Client: My target is a thioredoxin-dependent peroxiredoxin: MKPGDKVEDFTLQNQDGEDVSLSNFKGSPVVLFFYPRADTPGCTIESCGFRDAFKKFQKEGIVVLGISRDTVKAQKKFKDKYDLPYDLLADDEMTLINRYDLIKPKNMYGKLVKGVKRTTYLIGPDQRLIHIFEDVKPEGHAEEVLALLKKQSKKD

The starting design is a 91-residue minibinder: EKKYTSEEVIAALYKLFAKLFKKKFDEEEALKDAKKIAKIMKANNGDEELREEIREYFEDDLFELFEKFENTDSPKIKEILKILFKILNGQ

Backbone model:
């Protein structure tokens, strides 16, 4: 998938067991950030960064969604623990993770380890891809995302 | 030496991993922290249940730290990563 492509619709359950579809957000920019596992250090830093900046995203009409292979219950526990004000989607069957090819191997001192690549997709109000942040570093990422979306908004 | 609970070891590792994900951190302090945890894990040698719990909790974050520091010239960071790998994998 590349910038300008129509993003294929999906439906996943949020932390409350409610169905969330990408098509629900037609007319709004969407930040879709993938993290490997709820309530781990990197994921917590990133998610809290989006929480701390959340009023700025709301002011711009931007929807924020977190996604991982965690269960509905694990996402609920994570959201409640850190007072995350946006939905966390449970991709526990790894349907979207596999569609986006986010599992990558790495050789760590001779041990082959597979991990989910921390990646963020920016989706426009027309549900077309704006940008992909690959190899995301958790600290400062929310500000990075907001800055790019504000730049894109100015172009339009 | 004091024997630590699973929760205490995981909390100490969590703090160290969180520090390593920051844009700036004190590398000497982080290395001291890693060595302290390594000593604790050595004192708990043979507790494979603890090691598996630690691996499940932190393996993805260790994976990301290897990517973050792939091209580092820092001997301290290289040593930290080696220590963390040994903590998770037993060697």
């Amino acid at each position: 998938m590349k910038p300008g492509d129509k993003v294929e619709d999906f439906t996943l359950q949020n932390q409350d067991g409610e169905d969330v579809s990408l098509s629900n957000f037609k007319g709004s920019p969407v930040v879709l950030f993938f993290y490997p596992r709820a309530d781990t250090p990197g994921c917590t830093i990133e998610s809290c960064g989006f929480r701390d900046a959340f009023k700025k995203f709301q002011k711009e009409g931007i929807v924020v969604l977190g996604i991982s292979r965690d269960t509905v219950k694990a996402q609920k526990k994570f959201k409640d623990k850190y007072d995350l004000p946006y939905d966390l989607l449970a991709d526990d069957e790894m349907t979207l993770i596999n569609r986006y090819d986010l599992i990558k191997p790495k050789n760590m001192y001779g041990k082959l380890v597979k991990g989910v690549k921390r990646t963020t997709y920016l989706i426009g109000p027309d549900q077309r891809l704006i940008h992909i942040f690959e190899d995301v570093k958790p600290e400062g990422h929310a500000e990075e995302v907001l800055a790019l979306l504000k730049k894109q908004s100015k172009k339009d | 030496e004091k024997k630590y609970t699973s929760e205490e070891v995981i909390a100490a590792l969590y703090k160290l991993f969180a520090k390593l994900f920051k844009k700036k951190f004190d590398e000497e302090e982080a290395l001291k922290d890693a060595k302290k945890i390594a000593k604790i894990m050595k004192a708990n040698n043979g507790d494979e249940e603890l090691r598996e719990e630690i691996r499940e909790y932190f393996e993805d974050d260790l994976f990301e730290l290897f990517e973050k520091f792939e091209n580092t010239d820092s001997p301290k960071i290289k040593e930290i990563l080696k220590i963390l790998f040994k903590i998770l994998n037993g060697q």

Where do they meet?

Consultant: Binder helices 1 and 3 surround the target's Thr40, Pro41 and Gly42, where a loop enters a helix. Helices 3 and 4 cover the target's Met108, Tyr109 and Val113, on two strands and their connecting loop. Target lysines and arginines border these patches. All structures and binding effects discussed here are predictions, not measurements.

Client: What about E59F with L62H, in helix 3? Glu59 forms a salt bridge with target Lys111 and touches Val113, while Leu62 rests against target Met108.

Consultant: Predicted affinity is about the same, so the starting design remains the incumbent, the best so far and the base for the next mutant. Phe59 contacts target Val113 and Lys114, and His62 still meets Met108. New packing may offset the lost salt bridge.

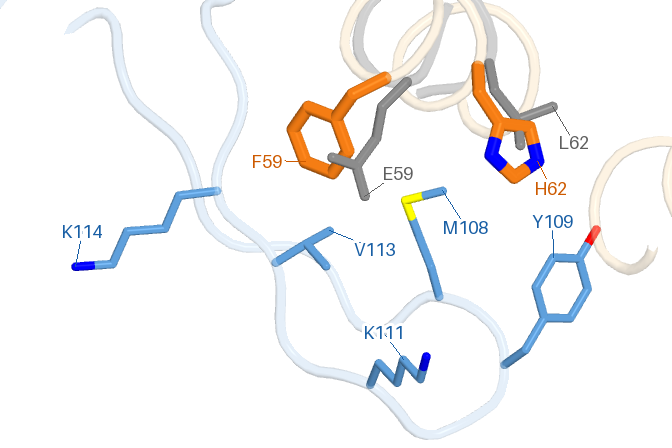
E59F and L62H near target Met108, Lys111, Val113 and Lys114, with old side chains gray, new ones orange and target residues blue. The close-ups each come from a single predicted structure, whose polar contacts are dashed; a bond that most other predictions lack is treated as absent in the text.

Client: And E56D with D61L? In helix 3, Glu56 grazes target Arg37, and Asp61 lightly touches target Thr40 through Gly42 and Arg118.

Consultant: This mutant scores below the incumbent and is dropped. It has no reliable modelled position, so its contacts are unknown. Leucine may suit the neighborhood of target Arg118 less than an acid does, but either mutation could be responsible.

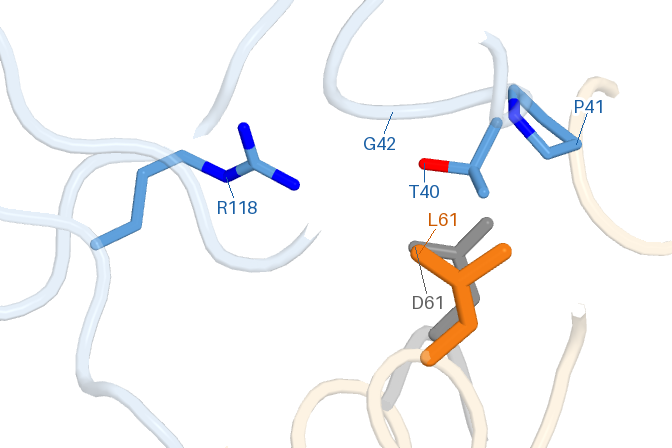
D61L beside target Thr40, Pro41, Gly42 and Arg118.

Client: How about K22A with E59L? Lys22, in a binder loop, lies against target Glu139, and Glu59 pairs with target Lys111.

Consultant: Predicted affinity hardly moves, and the incumbent stays. Ala22 only brushes target Glu139, as Leu59 does Met108 and Val113. Two mutants now lose the Glu59 salt bridge without evident cost, suggesting it is dispensable.

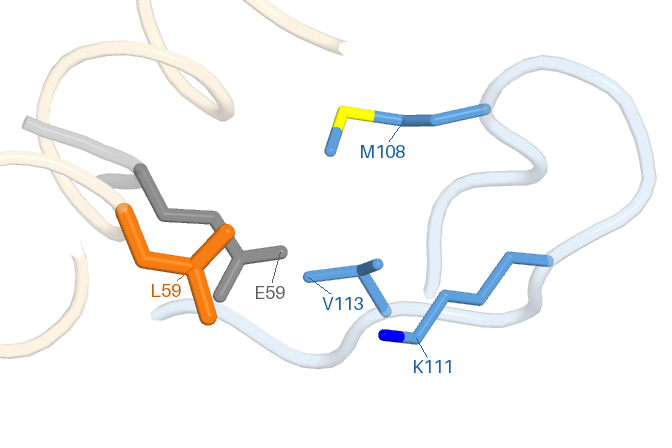
E59L near target Met108, Lys111 and Val113.

Client: What do Y14I and Y57H do? Tyr14, in helix 1, covers target Thr40 and Pro41 and hydrogen-bonds to Thr44. Tyr57, in helix 3, touches target Thr40 and bonds to the Asp39 backbone.

Consultant: They are expected to reduce affinity, and neither is kept. The modelled complex is too uncertain to read. Shrinking both rings around target Thr40 may leave that patch poorly covered.

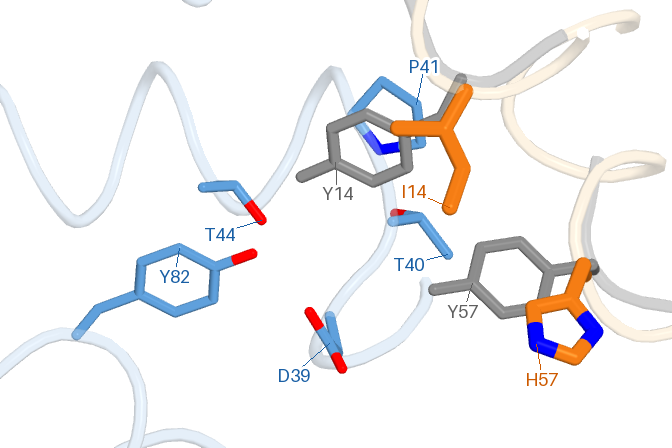
Y14I and Y57H around target Asp39, Thr40, Pro41 and Thr44.

Client: And D60E with E64Y, in helix 3? Asp60 contacts target Pro36 and pairs with Arg69, while Glu64 lies along target Arg118 in a salt bridge.

Consultant: Predicted affinity falls, so the incumbent holds. No dependable arrangement emerges. Tyrosine cannot replace the charge facing target Arg118, and the longer Glu60 may crowd target Pro36, though their effects cannot be separated.

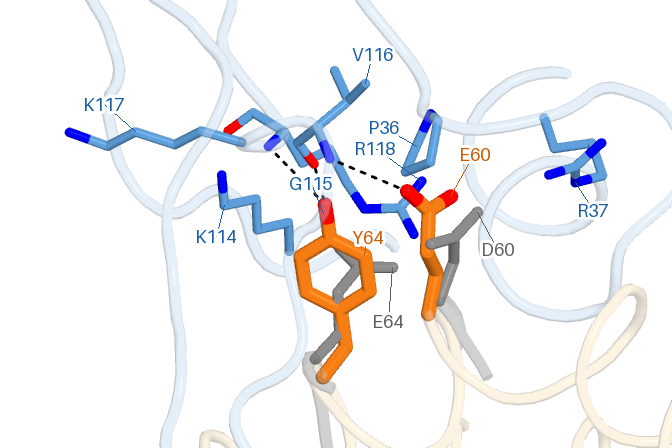
D60E and E64Y near target Pro36, Val116 and Arg118.

Client: What about A18F with N89D? Ala18, in helix 1, just reaches target Pro41 and Ile45. Asn89, in helix 4, hydrogen-bonds to target Lys111.

Consultant: The mutant scores about level with the incumbent and is set aside. Phe18 settles against target Ile45, and Asp89 forms a salt bridge with target Lys111. Both look favorable, so the contacts do not explain the lack of gain.

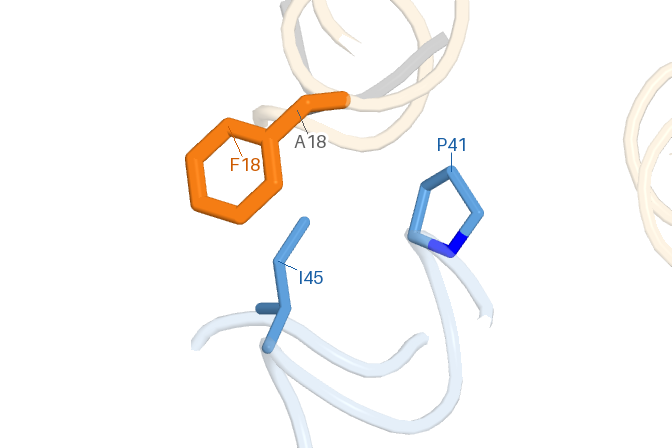
A18F beside target Pro41 and Ile45.

Client: How do L62K and E64R fare? Leu62 touches target Met108, and Glu64 pairs with target Arg118.

Consultant: Predicted affinity falls sharply, and both are discarded. The binder cannot be placed with confidence. Plausibly Arg64 repels target Arg118, while Lys62 puts a charge against the target's nonpolar Met108, in an already positive region.

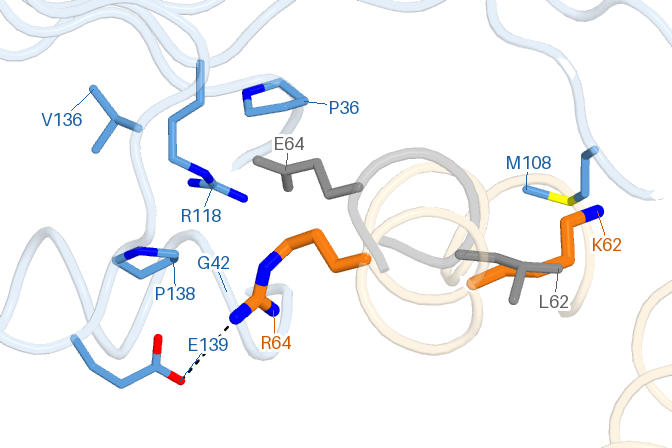
L62K and E64R near target Met108 and Arg118.

Client: And K23Y with D61M? The binder's loop residue Lys23 touches target Glu139 and makes a backbone hydrogen bond to it. Asp61 sits at the edge of target Pro41 and Arg118.

Consultant: This is a poorer predicted binder, so the incumbent remains. There is no trustworthy structure to inspect. Both nonpolar replacements of binder Asp61 accompany losses, hinting that the acid matters, though neither comes alone.

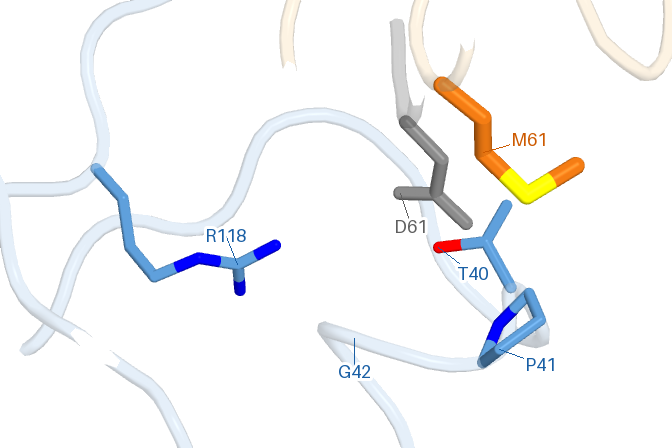
D61M beside target Thr40, Pro41, Gly42 and Arg118.

Client: What about Y14D with L62R? Tyr14 meets target Thr40, Pro41 and Thr44, and Leu62 meets target Met108.

Consultant: The pair scores far below the incumbent and is dropped. Its placement is unresolved, but both mutations put charges where side chains were packed against the target, and shielding those charges from water is probably costly.

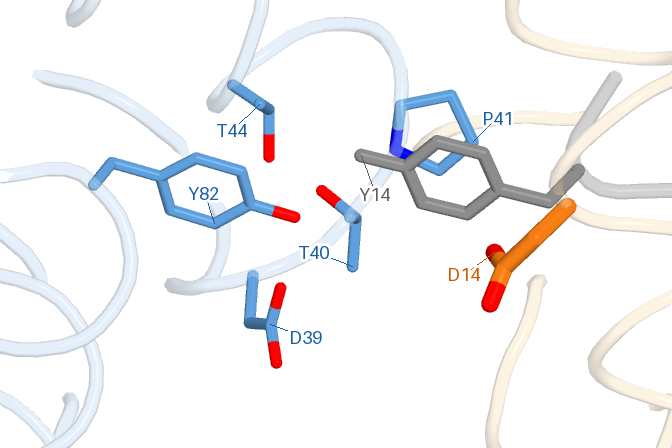
Y14D near target Thr40, Pro41 and Thr44.

Client: And Y14F with F63M? Tyr14 hydrogen-bonds to target Thr44, while Phe63, in helix 3, lies across target Lys106, Met108, Val113 and Gly115.

Consultant: Predicted affinity rises, making this the new incumbent. Phe14 touches target Thr40, Pro41 and Thr44, Met63 keeps target Lys106 and Gly115, and binder Asp61 gains a salt bridge with target Arg118. The ring at 14 seems to matter more than its hydroxyl, and flexible methionine may fit the strands more easily, but neither mutation can take sole credit.

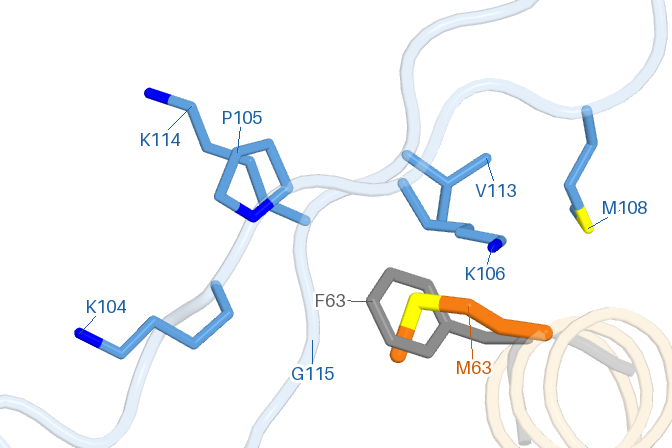
F63M against target Lys106, Met108, Val113 and Gly115.

Client: What does F21Y do on that background? Phe21, in helix 1, contacts target Pro41, Gly42 and Pro138.

Consultant: It is expected to enhance affinity and is carried forward. Tyr21 keeps those contacts and adds target Ile45. Elsewhere, binder Asp61 reaches target Pro41, Met63 reaches target Met108, and Lys82 gains a backbone hydrogen bond with target Tyr109. This gain belongs to one mutation, perhaps because the hydroxyl extends the side chain into available space.

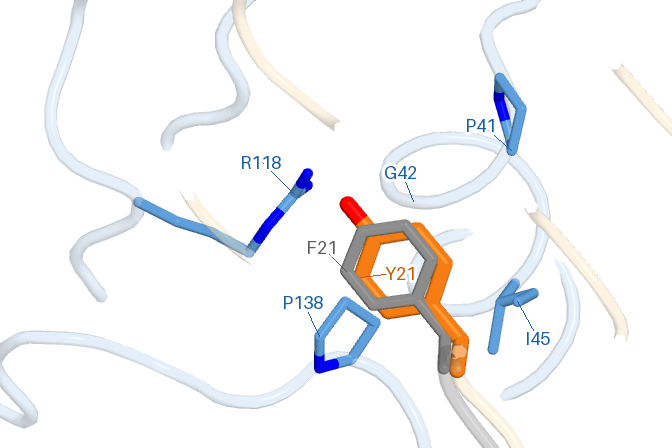
F21Y among target Pro41, Gly42, Ile45 and Pro138.

Client: And L81M? Leu81, in helix 4, makes only glancing contact with target Tyr109.

Consultant: Predicted affinity is essentially unchanged, so leucine stays. Met81 is just as marginal, probably too peripheral for this swap to matter.

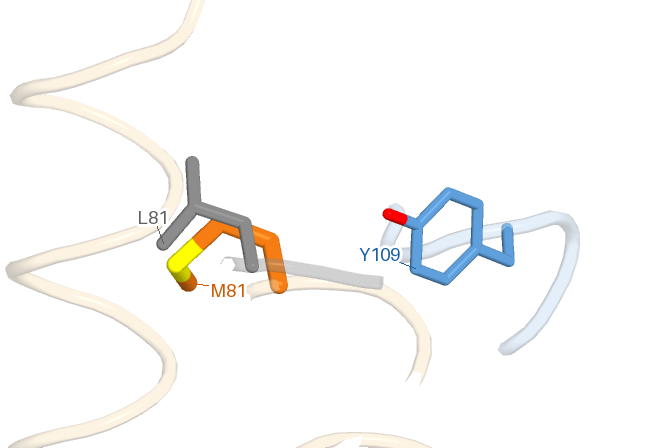
L81M beside target Tyr109.

Client: How about E56Q with Y57L? In the incumbent, Glu56 forms a salt bridge with target Arg37, and Tyr57 still meets target Thr40 and the Asp39 backbone.

Consultant: This is a comparable predicted binder and is not adopted. Gln56 makes a backbone hydrogen bond with target Arg37, which now pairs with binder Asp60. Leu57 loses the tyrosine's hydrogen bond and merely skims target Thr40. Gains and losses may cancel.

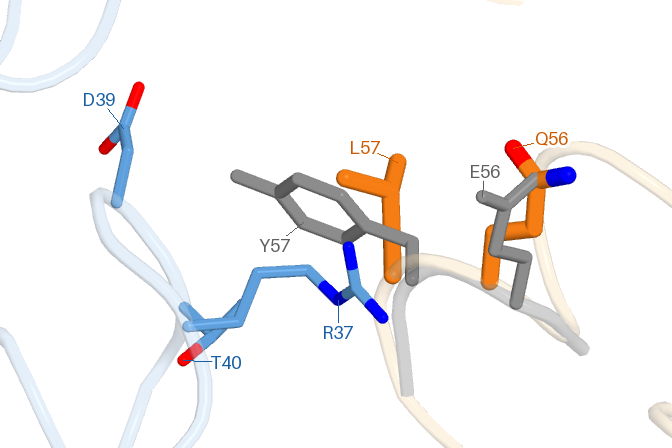
E56Q and Y57L near target Arg37, Asp39 and Thr40.

Client: And Y57M with D60N? Tyr57 has those same contacts, and Asp60 rests against target Pro36.

Consultant: The mutant scores above the incumbent and replaces it. Met57 hardly reaches target Thr40, while Asn60 keeps target Pro36 and hydrogen-bonds to the Val116 backbone. An amide can donate a hydrogen bond where aspartate cannot, which may explain the gain, although D60N is not isolated.

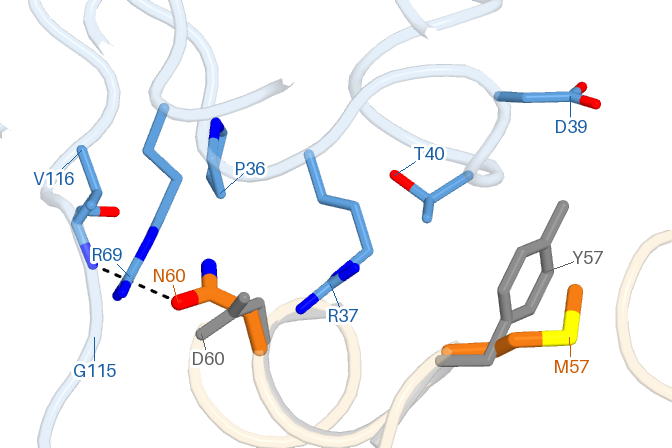
Y57M and D60N near target Pro36, Asp39, Thr40 and Val116.

Client: What about M57F with E67D? Met57 grazes target Thr40. Glu67, in helix 3, pairs with target Lys117 but lies near the like-charged Asp135.

Consultant: Together they give a better predicted binder, and both are kept. Phe57 lies against target Arg37 and Thr40, and Asp67 forms salt bridges with target Lys104 and Lys106. The ring may restore packing while the shorter acid finds positive partners with less repulsion; their shares are unknown.

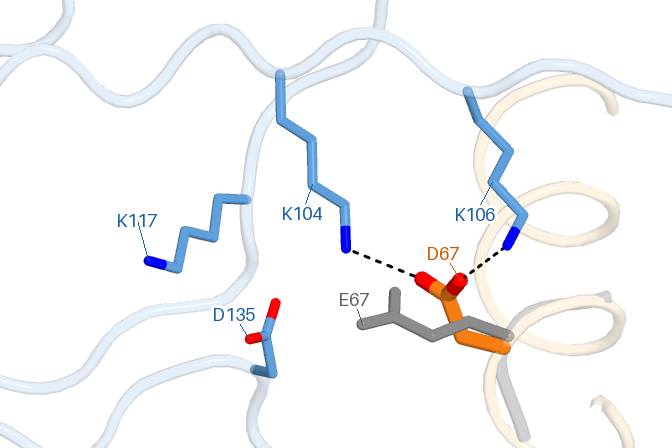
E67D among target Lys104, Lys106, Lys117 and Asp135.

Client: Which design is best overall?

Consultant: The one carrying Y14F, F21Y, Y57F, D60N, F63M and E67D, which scores far above the start and has a confidently modelled interface: EKKYTSEEVIAALFKLFAKLYKKKFDEEEALKDAKKIAKIMKANNGDEELREEIREFFENDLMELFDKFENTDSPKIKEILKILFKILNGQ

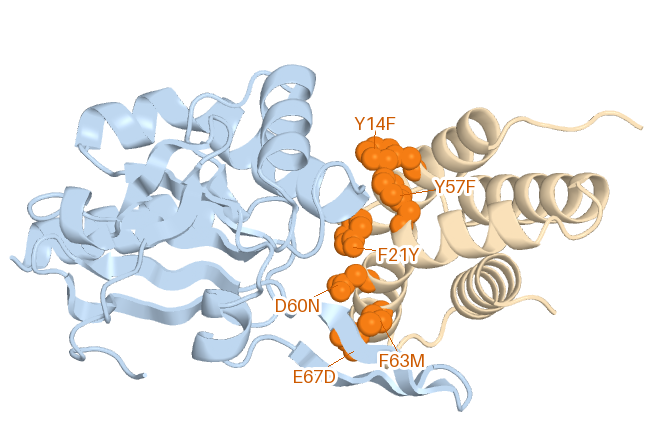
The final complex, with the target pale blue, the binder pale orange and side chains that differ from the start as orange spheres.

Client: So what does this target want from a binder?

Consultant: The predictions favor aromatic rings around target Thr40 and Pro41, supplied by binder Phe14, Phe17, Tyr21, Phe57 and Phe58. Only Tyr21 is supported by a lone mutation. The patch around target Met108 and Tyr109 takes nonpolar cover from binder Leu62, Met63, Phe66 and Phe85.

They also favor acids facing the positive border: binder Asp61 and Glu64 toward target Arg118, and binder Asp67 toward target Lys104 and Lys106. At binder position 60, a neutral amide appears to suit the target's Val116 backbone. The replacements at binder positions 18, 22, 59, 81 and 89 make little predicted difference, so an added contact need not mean a gain.

Above all, the predictions argue against aspartate at binder position 14, positive charges at 62 and 64, and losing the acids at 61 and 64, though each warning rests on paired mutations.